User: What surface does this nanobody cover on its target, a nucleotidyltransferase domain-containing protein from a Candidatus Rokubacteria bacterium?

Target: MSLSAPATTRARALERVREIIFQVLDDRDVRVYLFGSSVTGRVRRSSDIDVAIDPLHVHTFPSALLAELRERLEESEVPYDVDIVDLSVASPEIRARIEREGLLWRG

Starting nanobody: EVQLLESGGGLVQPGGSLRLSCAASGRPLYLYGMGWFRQAPGKGREFVATISLSGDTTYYGDSVKGRFTISRDNSKNTAYLQMNSLRAEDTAVYYCAARDFLDSYYYDPKRYNYWGQGTQVTVSS

Structure prediction before any mutation:
Amino acid sequence: MSLSAPATTRARALERVREIIFQVLDDRDVRVYLFGSSVTGRVRRSSDIDVAIDPLHVHTFPSALLAELRERLEESEVPYDVDIVDLSVASPEIRARIEREGLLWRG
Amino acid sequence: EVQLLESGGGLVQPGGSLRLSCAASGRPLYLYGMGWFRQAPGKGREFVATISLSGDTTYYGDSVKGRFTISRDNSKNTAYLQMNSLRAEDTAVYYCAARDFLDSYYYDPKRYNYWGQGTQVTVSS
């Protein structure tokens, strides 16, 4: 087994995470960013996948939908922890950083 | 921002082969779906091929299906286009492109946010 294949494993995980997120969000007006180590490329084997969501037309993201999203990601075969950050309740500083540095997946 | 640079173009006889490379810098290539497009003189950009982040899924334009193969090596931050059985009508500037929106419109150049400068392929006797 090659120890040099983490880039492909991570790419496959990102595809699956994105698929799950988009299935749960469907056609809602929600902006989605990938951020953190995934976009900088400075990834350890156990590094989390960090995703931010921004509900564009509501004050907060529905808690039931967020729970469903987290449950589906936990039930997936993705071999990384996936952290979901709700930008509607994030500090202005965190929001600005993610908007500046993140990779926009949808929005 | 991801930056893309094509290489491997040149002059080749009909029936010959070329392999194009697309080297990425700035961000990891595995964040993006990759595509190849081509543009002949006086024409718009024609979809050639696309490949998913992992490399598991590929699609090809009808004119190149069966002759061209797109691939990627995410550990080397590079995507490739293997072009076999080349014909005069394959003569064009070939561009690699990257997209962060992975919708079903993989064939539409407007869905690709990042582009290389292009590499010339000329198929001539």
């Amino acid at each position: 087994m090659s120890l040099s294949a983490p880039a492909t494993t991570r790419a496959r995980a990102l595809e699956r995470v994105r698929e799950i997120i988009f299935q749960v969000l469907d056609d809602r007006d929600v902006r989605v960013y990938l951020f953190g180590s995934s976009v900088t490329g400075r990834v350890r084997r156990s590094s989390d996948i960090d995703v931010a969501i921004d509900p564009l037309h509501v004050h907060t993201f529905p808690s039931a939908l967020l729970a469903e999203l987290r449950e589906r990601l936990e039930e997936s075969e993705v071999p990384y922890d996936v952290d979901i950050v709700d930008l509607s309740v994030a500090s202005p500083e965190i929001r600005a950083r993610i908007e500046r540095e993140g990779l926009l997946w949808r929005g | 921002e991801v930056q893309l640079l094509e290489s491997g173009g040149g002059l080749v006889q009909p029936g010959g082969s070329l392999r194009l490379s697309c080297a990425a810098s700035g961000r990891p290539l595995y964040l993006y779906g990759m595509g190849w497009f081509r543009q002949a003189p006086g024409k718009g950009r024609e979809f050639v091929a696309t490949i998913s982040l992992s490399g598991d899924t590929t699609y090809y334009g009808d004119s190149v299906k069966g002759r061209f193969t797109i691939s990627r090596d995410n550990s080397k931050n590079t995507a490739y286009l293997q072009m076999n059985s080349l014909r005069a009508e394959d003569t064009a500037v070939y561009y690699c492109a990257a997209r962060d929106f992975l919708d079903s419109y993989y064939y539409d150049p407007k869905r690709y946010n990042y582009w290389g400068q292009g590499t010339q392929v000329t198929v001539s006797s």

Model: It covers one face of the target's first helix, from A7 to R18, and an adjoining patch that includes V39, G41 and the strand bearing L103. The binder's CDR2 sits on the helix, while CDR1 and CDR3 span both regions. Numbering is sequential along each chain, with no antibody scheme. All structures and binding outcomes here come from computation, not measurement.

User: What happens with L to R at position 53? The binder's leucine rests against target E15 and hydrogen bonds to it through its backbone.

Model: This is predicted to impair binding severely, and the variant has no reliable pose. Arginine might seem a natural partner for glutamate, but the site probably suits a compact nonpolar side chain better.

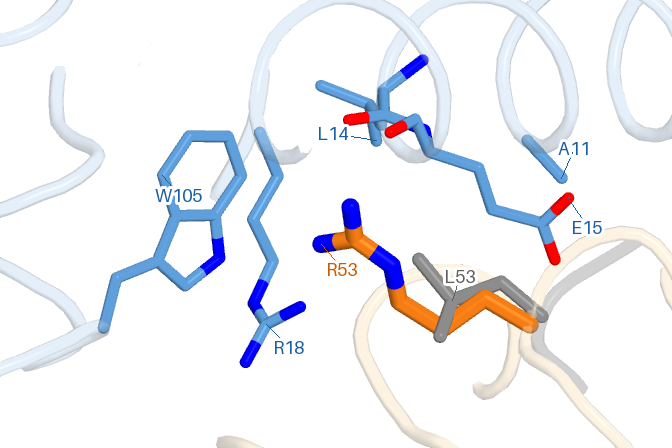
L to R at position 53, overlaid on the earlier pose near target L14, E15 and R18, with the old side chain gray, the new one orange and target residues blue. Here and below, any dashes link polar atoms that lie close in one sampled model; the description keeps to bonds found in a majority of the models.

User: And S to V at position 54? This serine touches target A11 and R12, and both its side chain and backbone hydrogen bond to E15.

Model: The calculation strongly disfavors it and cannot place the binder with confidence. Valine likely crowds the helix while depriving target E15 of a hydroxyl partner.

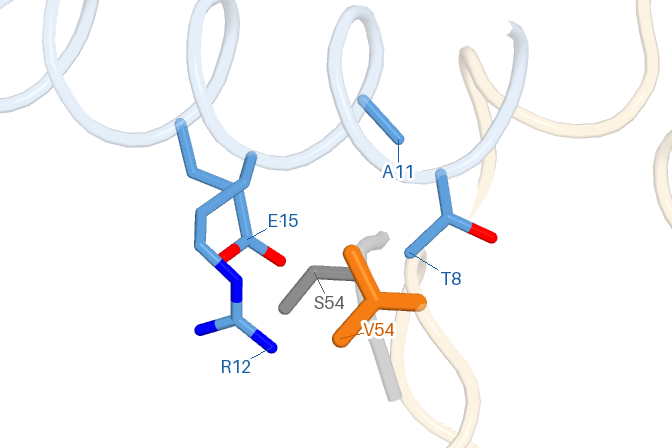
S to V at position 54, beside target A11, R12 and E15.

User: In CDR3, what about D to E at position 100, which lies against target L103?

Model: It is predicted to be beneficial, so this variant becomes the best design so far. Glutamate keeps that contact, and binder L102 now leans on target W105, forming a backbone-to-backbone hydrogen bond. The longer side chain may hold its charge farther from the nonpolar target L103, letting the loop settle.

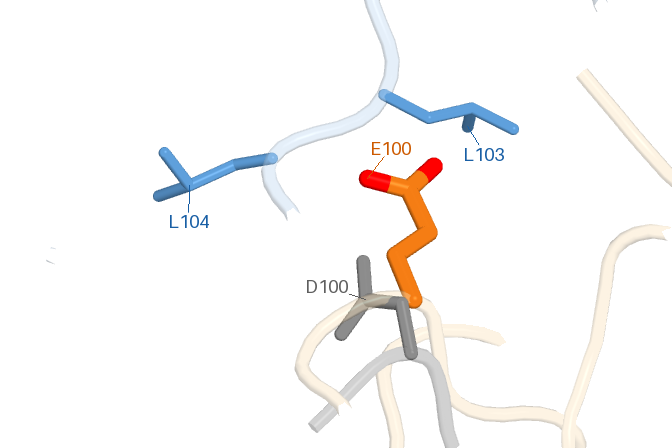
D to E at position 100, beside target L103 and L104.

User: How does F to Y at position 101 fare? The phenylalanine now contacts target L104, R106 and G107.

Model: It is expected to reduce affinity. Tyrosine keeps those neighbors and hydrogen bonds to the backbone of target G107, but binder L31 loses target V39 and binder L102 no longer rests on target W105. The new bond apparently does not repay the lost packing.

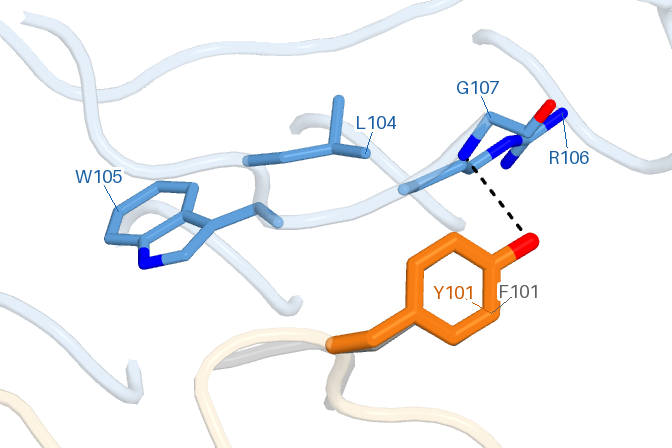
F to Y at position 101, beside target L104, R106 and G107.

User: Suppose we take L to Y at position 53, where leucine currently meets target L14 and E15.

Model: The prediction is strongly deleterious, with no dependable pose. Tyrosine and arginine differ chemically, but both reach farther than leucine, which suggests limited room against the helix.

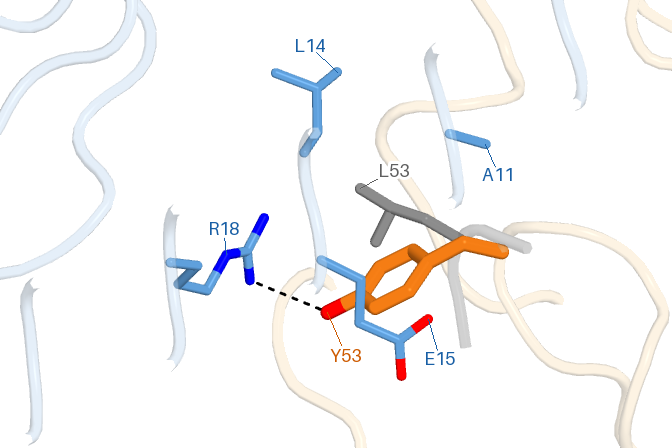
L to Y at position 53, near target A11, L14, E15 and R18.

User: What of E to P at position 100, where glutamate touches target L103?

Model: The calculation favors it, and proline is carried into the best design so far. It still touches target L103, but the loop's contacts change: binder F101 leaves target L104 and R106 for R18, and binder L102 loses its backbone hydrogen bond to target R18. Removing the charge beside a leucine probably helps, and proline may also stiffen the loop.

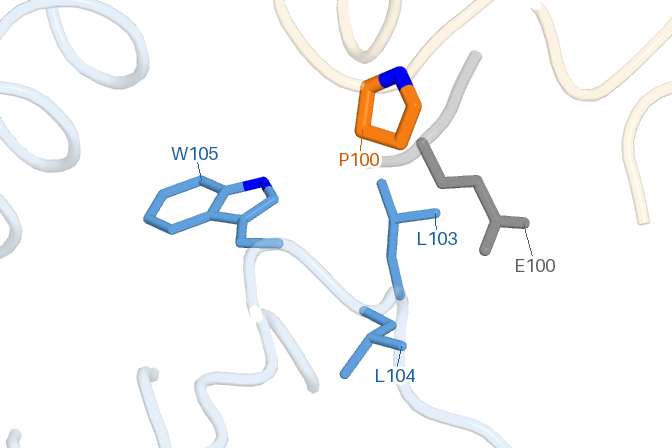
E to P at position 100, beside target L103, L104 and W105.

User: And Y to R at position 105? This binder tyrosine makes no lasting contact with the target.

Model: That substitution is predicted to impair binding. Arginine makes no lasting contact either, and binder F101 gains one with target W105, so the contacts do not explain the decline.

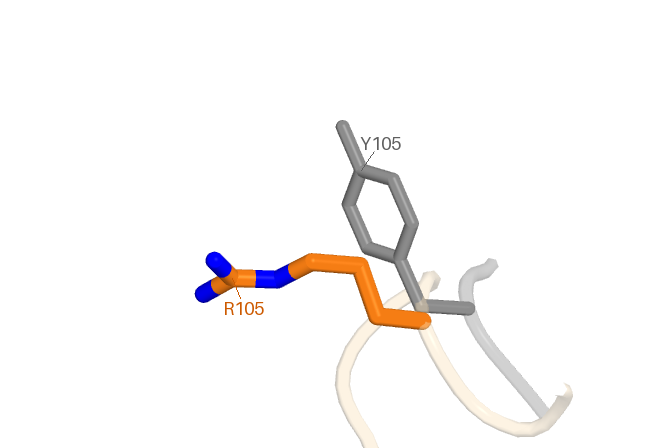
Y to R at position 105, with no target residue near enough to draw.

User: Consider R to L at position 27, Y to W at position 32 and Y to W at position 114 together. The arginine hydrogen bonds to the backbone of target E101, Y32 lies on target L103, and Y114 grazes it.

Model: The combination is expected to reduce affinity greatly. Binder W32 stays on target L103, but L27 and W114 have no stable partners. Although binder Y30 gains a hydrogen bond to the backbone of target S38, binder P28 loses target G41 and framework N74 loses target A7. That edge of the interface seems to loosen, though no single substitution can be blamed.

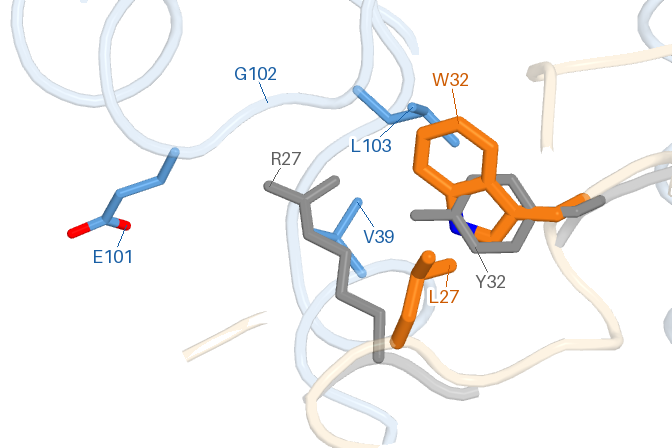
R to L at position 27 and Y to W at position 32, near target V39, E101 and L103.

User: What about only Y to I at position 32, the residue lying on target L103?

Model: It is heavily disfavored by the calculation, and no trustworthy pose emerges. Being hydrophobic seems insufficient here, since a branched side chain probably cannot cover the leucine as a flat ring does.

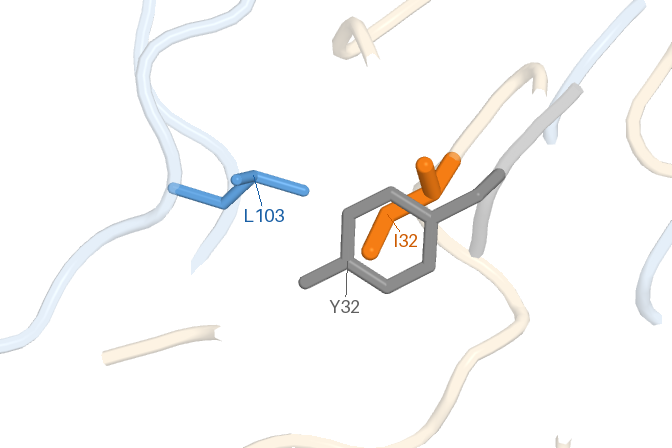
Y to I at position 32, beside target L103.

User: How about L to K at position 102? The leucine now only brushes target R18.

Model: Lysine is predicted to be highly deleterious. It makes glancing contacts with target R18, E19 and F22, while binder F101 trades target R18 for W105. A positive charge beside the arginine may unsettle the loop, and no salt bridge with target E19 compensates.

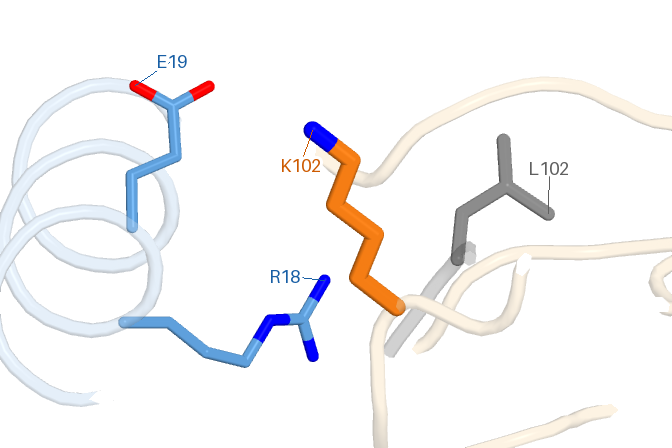
L to K at position 102, near target R18 and E19, with the old binder overlaid on the new pose.

User: Take Y to L at position 30, S to T at position 54 and L to F at position 102. Y30 covers target A7, R10 and L14, S54 hydrogen bonds to target E15, and L102 brushes target R18.

Model: Together they are predicted to impair binding badly. Binder L30 reaches only target A7, and T54 keeps target A11 and R12 but loses its bonds to E15, despite having a hydroxyl. Binder F102 and P100 gain backbone hydrogen bonds to target R18 and W105, respectively. The looser hold on the helix probably outweighs these, although the effects cannot be separated.

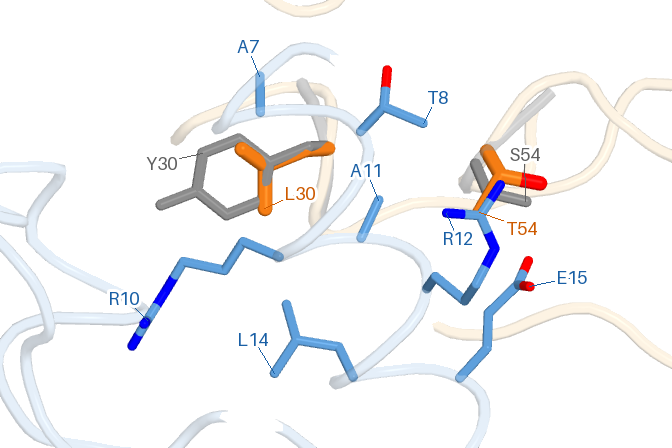
S to T at position 54 and Y to L at position 30, along the target helix from A7 to E15.

User: What does L to V at position 31 do? The leucine nestles among target S38, V39 and L103.

Model: It is predicted to be neutral and is not kept. Valine retains target L103 and exchanges S38 and V39 for L14 and L34. This largely nonpolar patch appears to accept either aliphatic side chain.

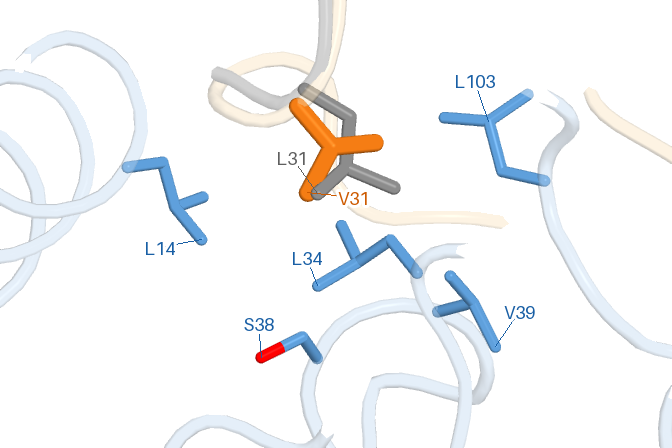
L to V at position 31, among target L14, L34, S38, V39 and L103.

User: And Y to F at position 30, Y to G at position 32 and F to Y at position 101? The old residues contact the target at A7, R10 and L14, at L103, and at R18, respectively.

Model: A large drop in affinity is expected. The pose shifts, leaving binder F30 with only target L14 and G32 with no partner, while Y101 meets target R18 and F22. CDR1 also lets go of target V39, G41 and E101. Losing the ring at position 32 is a plausible cause, but it is not isolated here.

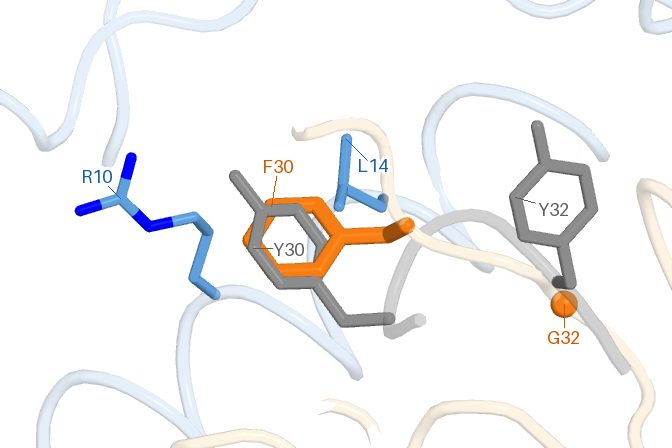
Y to F at position 30 and Y to G at position 32, with target R10 and L14 drawn and the old binder overlaid on the new pose.

User: What about Y to T at position 30, Y to L at position 32 and Y to N at position 114? The first tyrosine spans target A7, R10 and L14, the second rests on target L103, and the third skims it.

Model: The calculation disfavors this variant by a wide margin. Binder T30 keeps only target A7, L32 and N114 make no lasting contact, and the binder loses target G41 and E101. The smaller side chains likely leave too much surface uncovered.

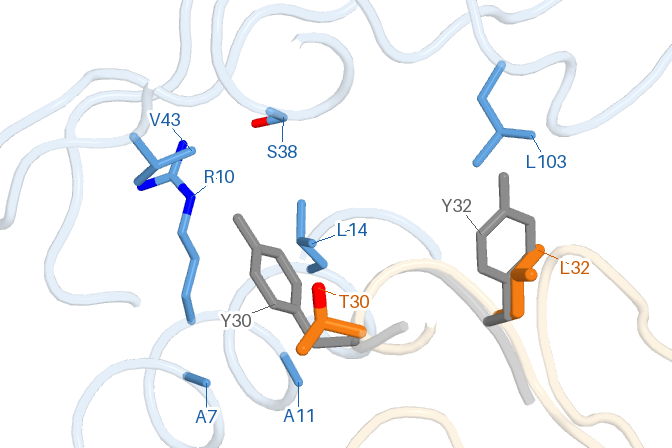
Y to T at position 30 and Y to L at position 32, near target A7, R10, L14 and L103.

User: Consider L to Y at position 31, S to G at position 52 and L to Y at position 53. L31 contacts target S38, V39 and L103, S52 grazes target E15, and L53 rests against it.

Model: This set is predicted to be very deleterious, and its placement is uncertain. Tyrosine at position 53 has that effect alone, so we learn little about the other substitutions.

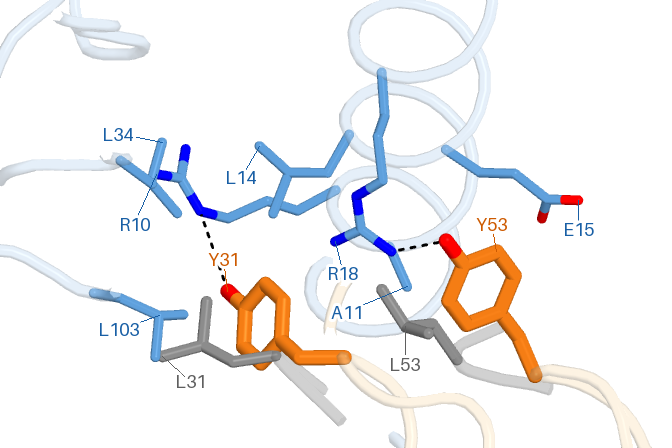
L to Y at positions 31 and 53, near target L14, E15, L34 and L103.

User: And S to F at position 54, where serine sits by target A11 and R12 and hydrogen bonds to E15?

Model: Predicted binding is sharply impaired, with no credible pose. Like valine, phenylalanine adds bulk and lacks a hydroxyl, suggesting a tight site that needs a small hydrogen bond donor.

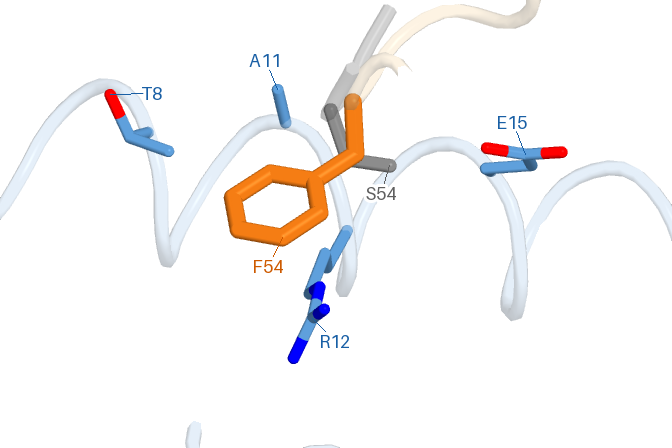
S to F at position 54, beside target A11, R12 and E15.

User: What about Y to F at position 30, L to V at position 31 and G to A at position 33? Y30 covers target A7, R10 and L14, L31 touches target S38, V39 and L103, and G33 has no regular partner.

Model: This is expected to enhance affinity, and all three substitutions enter the best design so far. Binder F30 keeps the tyrosine's contacts, V31 meets target L34, S38 and L103, and P28 gains target V39. Binder A33 stays out of contact but might steady the loop. Valine alone is neutral, so the gain presumably involves the other substitutions or their combination.

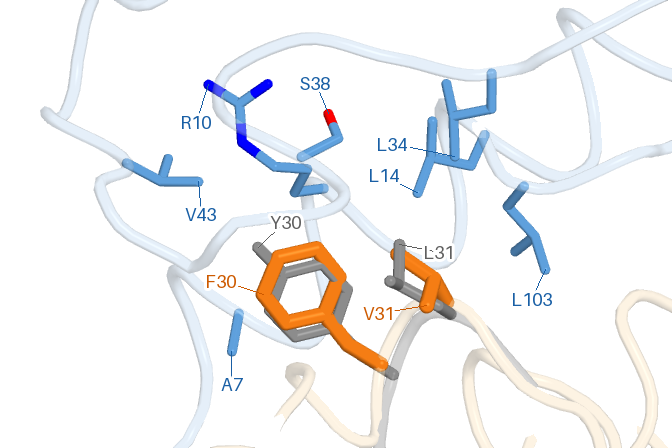
Y to F at position 30 and L to V at position 31, near target A7, R10, L14, L34, S38 and L103.

User: How does Y to F at position 32 compare, given that tyrosine still lies on target L103?

Model: The calculation finds it roughly neutral, so tyrosine stays. Phenylalanine makes the same contact, implying that the ring matters more than its hydroxyl.

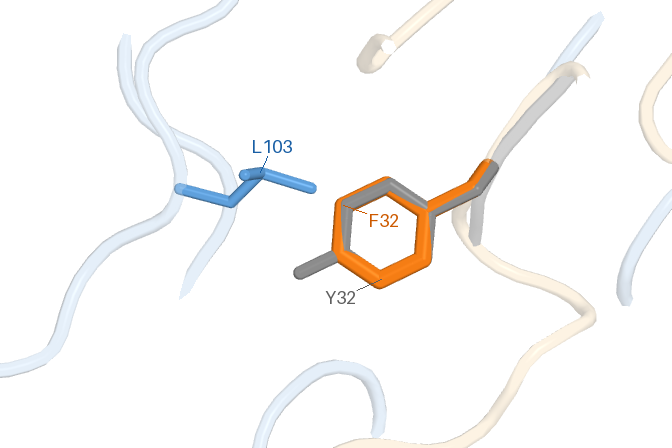
Y to F at position 32, beside target L103.

User: And R to S at position 27, Y to R at position 32 and L to S at position 53? R27 bonds to the backbone of target E101, Y32 covers target L103, and L53 contacts target A11 and E15.

Model: Affinity is expected to fall steeply, and the pose is unreliable. Replacing two packing residues with polar ones while removing a likely anchor could explain this, but their individual shares are unknown.

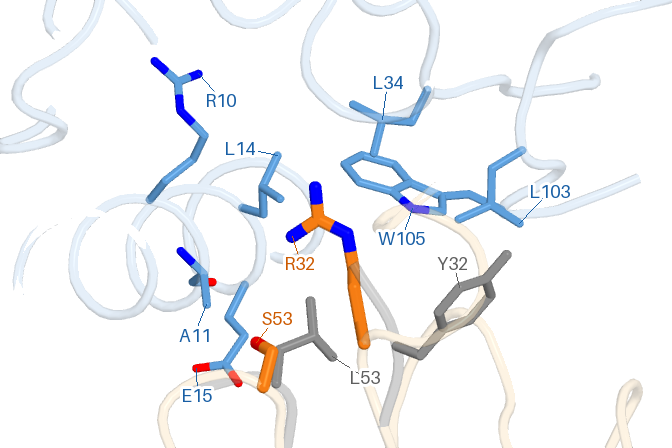
L to S at position 53 and Y to R at position 32, overlaid on the earlier pose near target A11, E15 and L103.

User: Which design is best overall?

Model: It combines Y to F at position 30, L to V at position 31, G to A at position 33 and D to P at position 100, the last reached through glutamate. It is predicted to bind far better than the start, with a confidently modelled interface.

Final nanobody: EVQLLESGGGLVQPGGSLRLSCAASGRPLFVYAMGWFRQAPGKGREFVATISLSGDTTYYGDSVKGRFTISRDNSKNTAYLQMNSLRAEDTAVYYCAARPFLDSYYYDPKRYNYWGQGTQVTVSS

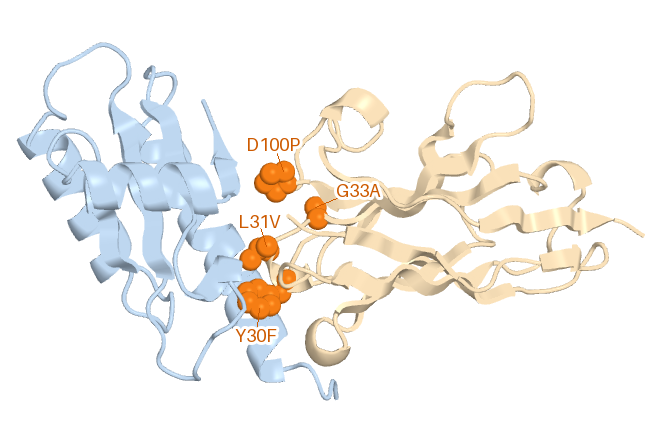
The whole final complex, with the target pale blue, the binder pale orange and side chains that differ from the start as orange spheres.

User: So what does this target want from a binder?

Model: Along the helix, the predictions favor leucine at binder position 53 and serine at 54, both hydrogen bonding to target E15, and an aromatic ring at 30 across target A7, R10 and L14. Around target L103, they favor valine or leucine at binder position 31, tyrosine or phenylalanine at 32, and proline over either acid at 100. Binder F101 packs against target R18 and F22. Binder R27 bonds to the backbone of target E101 and binder D56 forms a salt bridge with target R12, though neither is varied alone.

The predictions disfavor longer side chains at binder position 53, bulkier nonpolar ones at 54, loss of the ring at 32, tyrosine at 101, lysine at 102 and arginine at 105. Overall, they favor close nonpolar packing with the hydrogen bonds to target E15 intact, and an extra hydrogen bond elsewhere does not by itself improve predicted binding.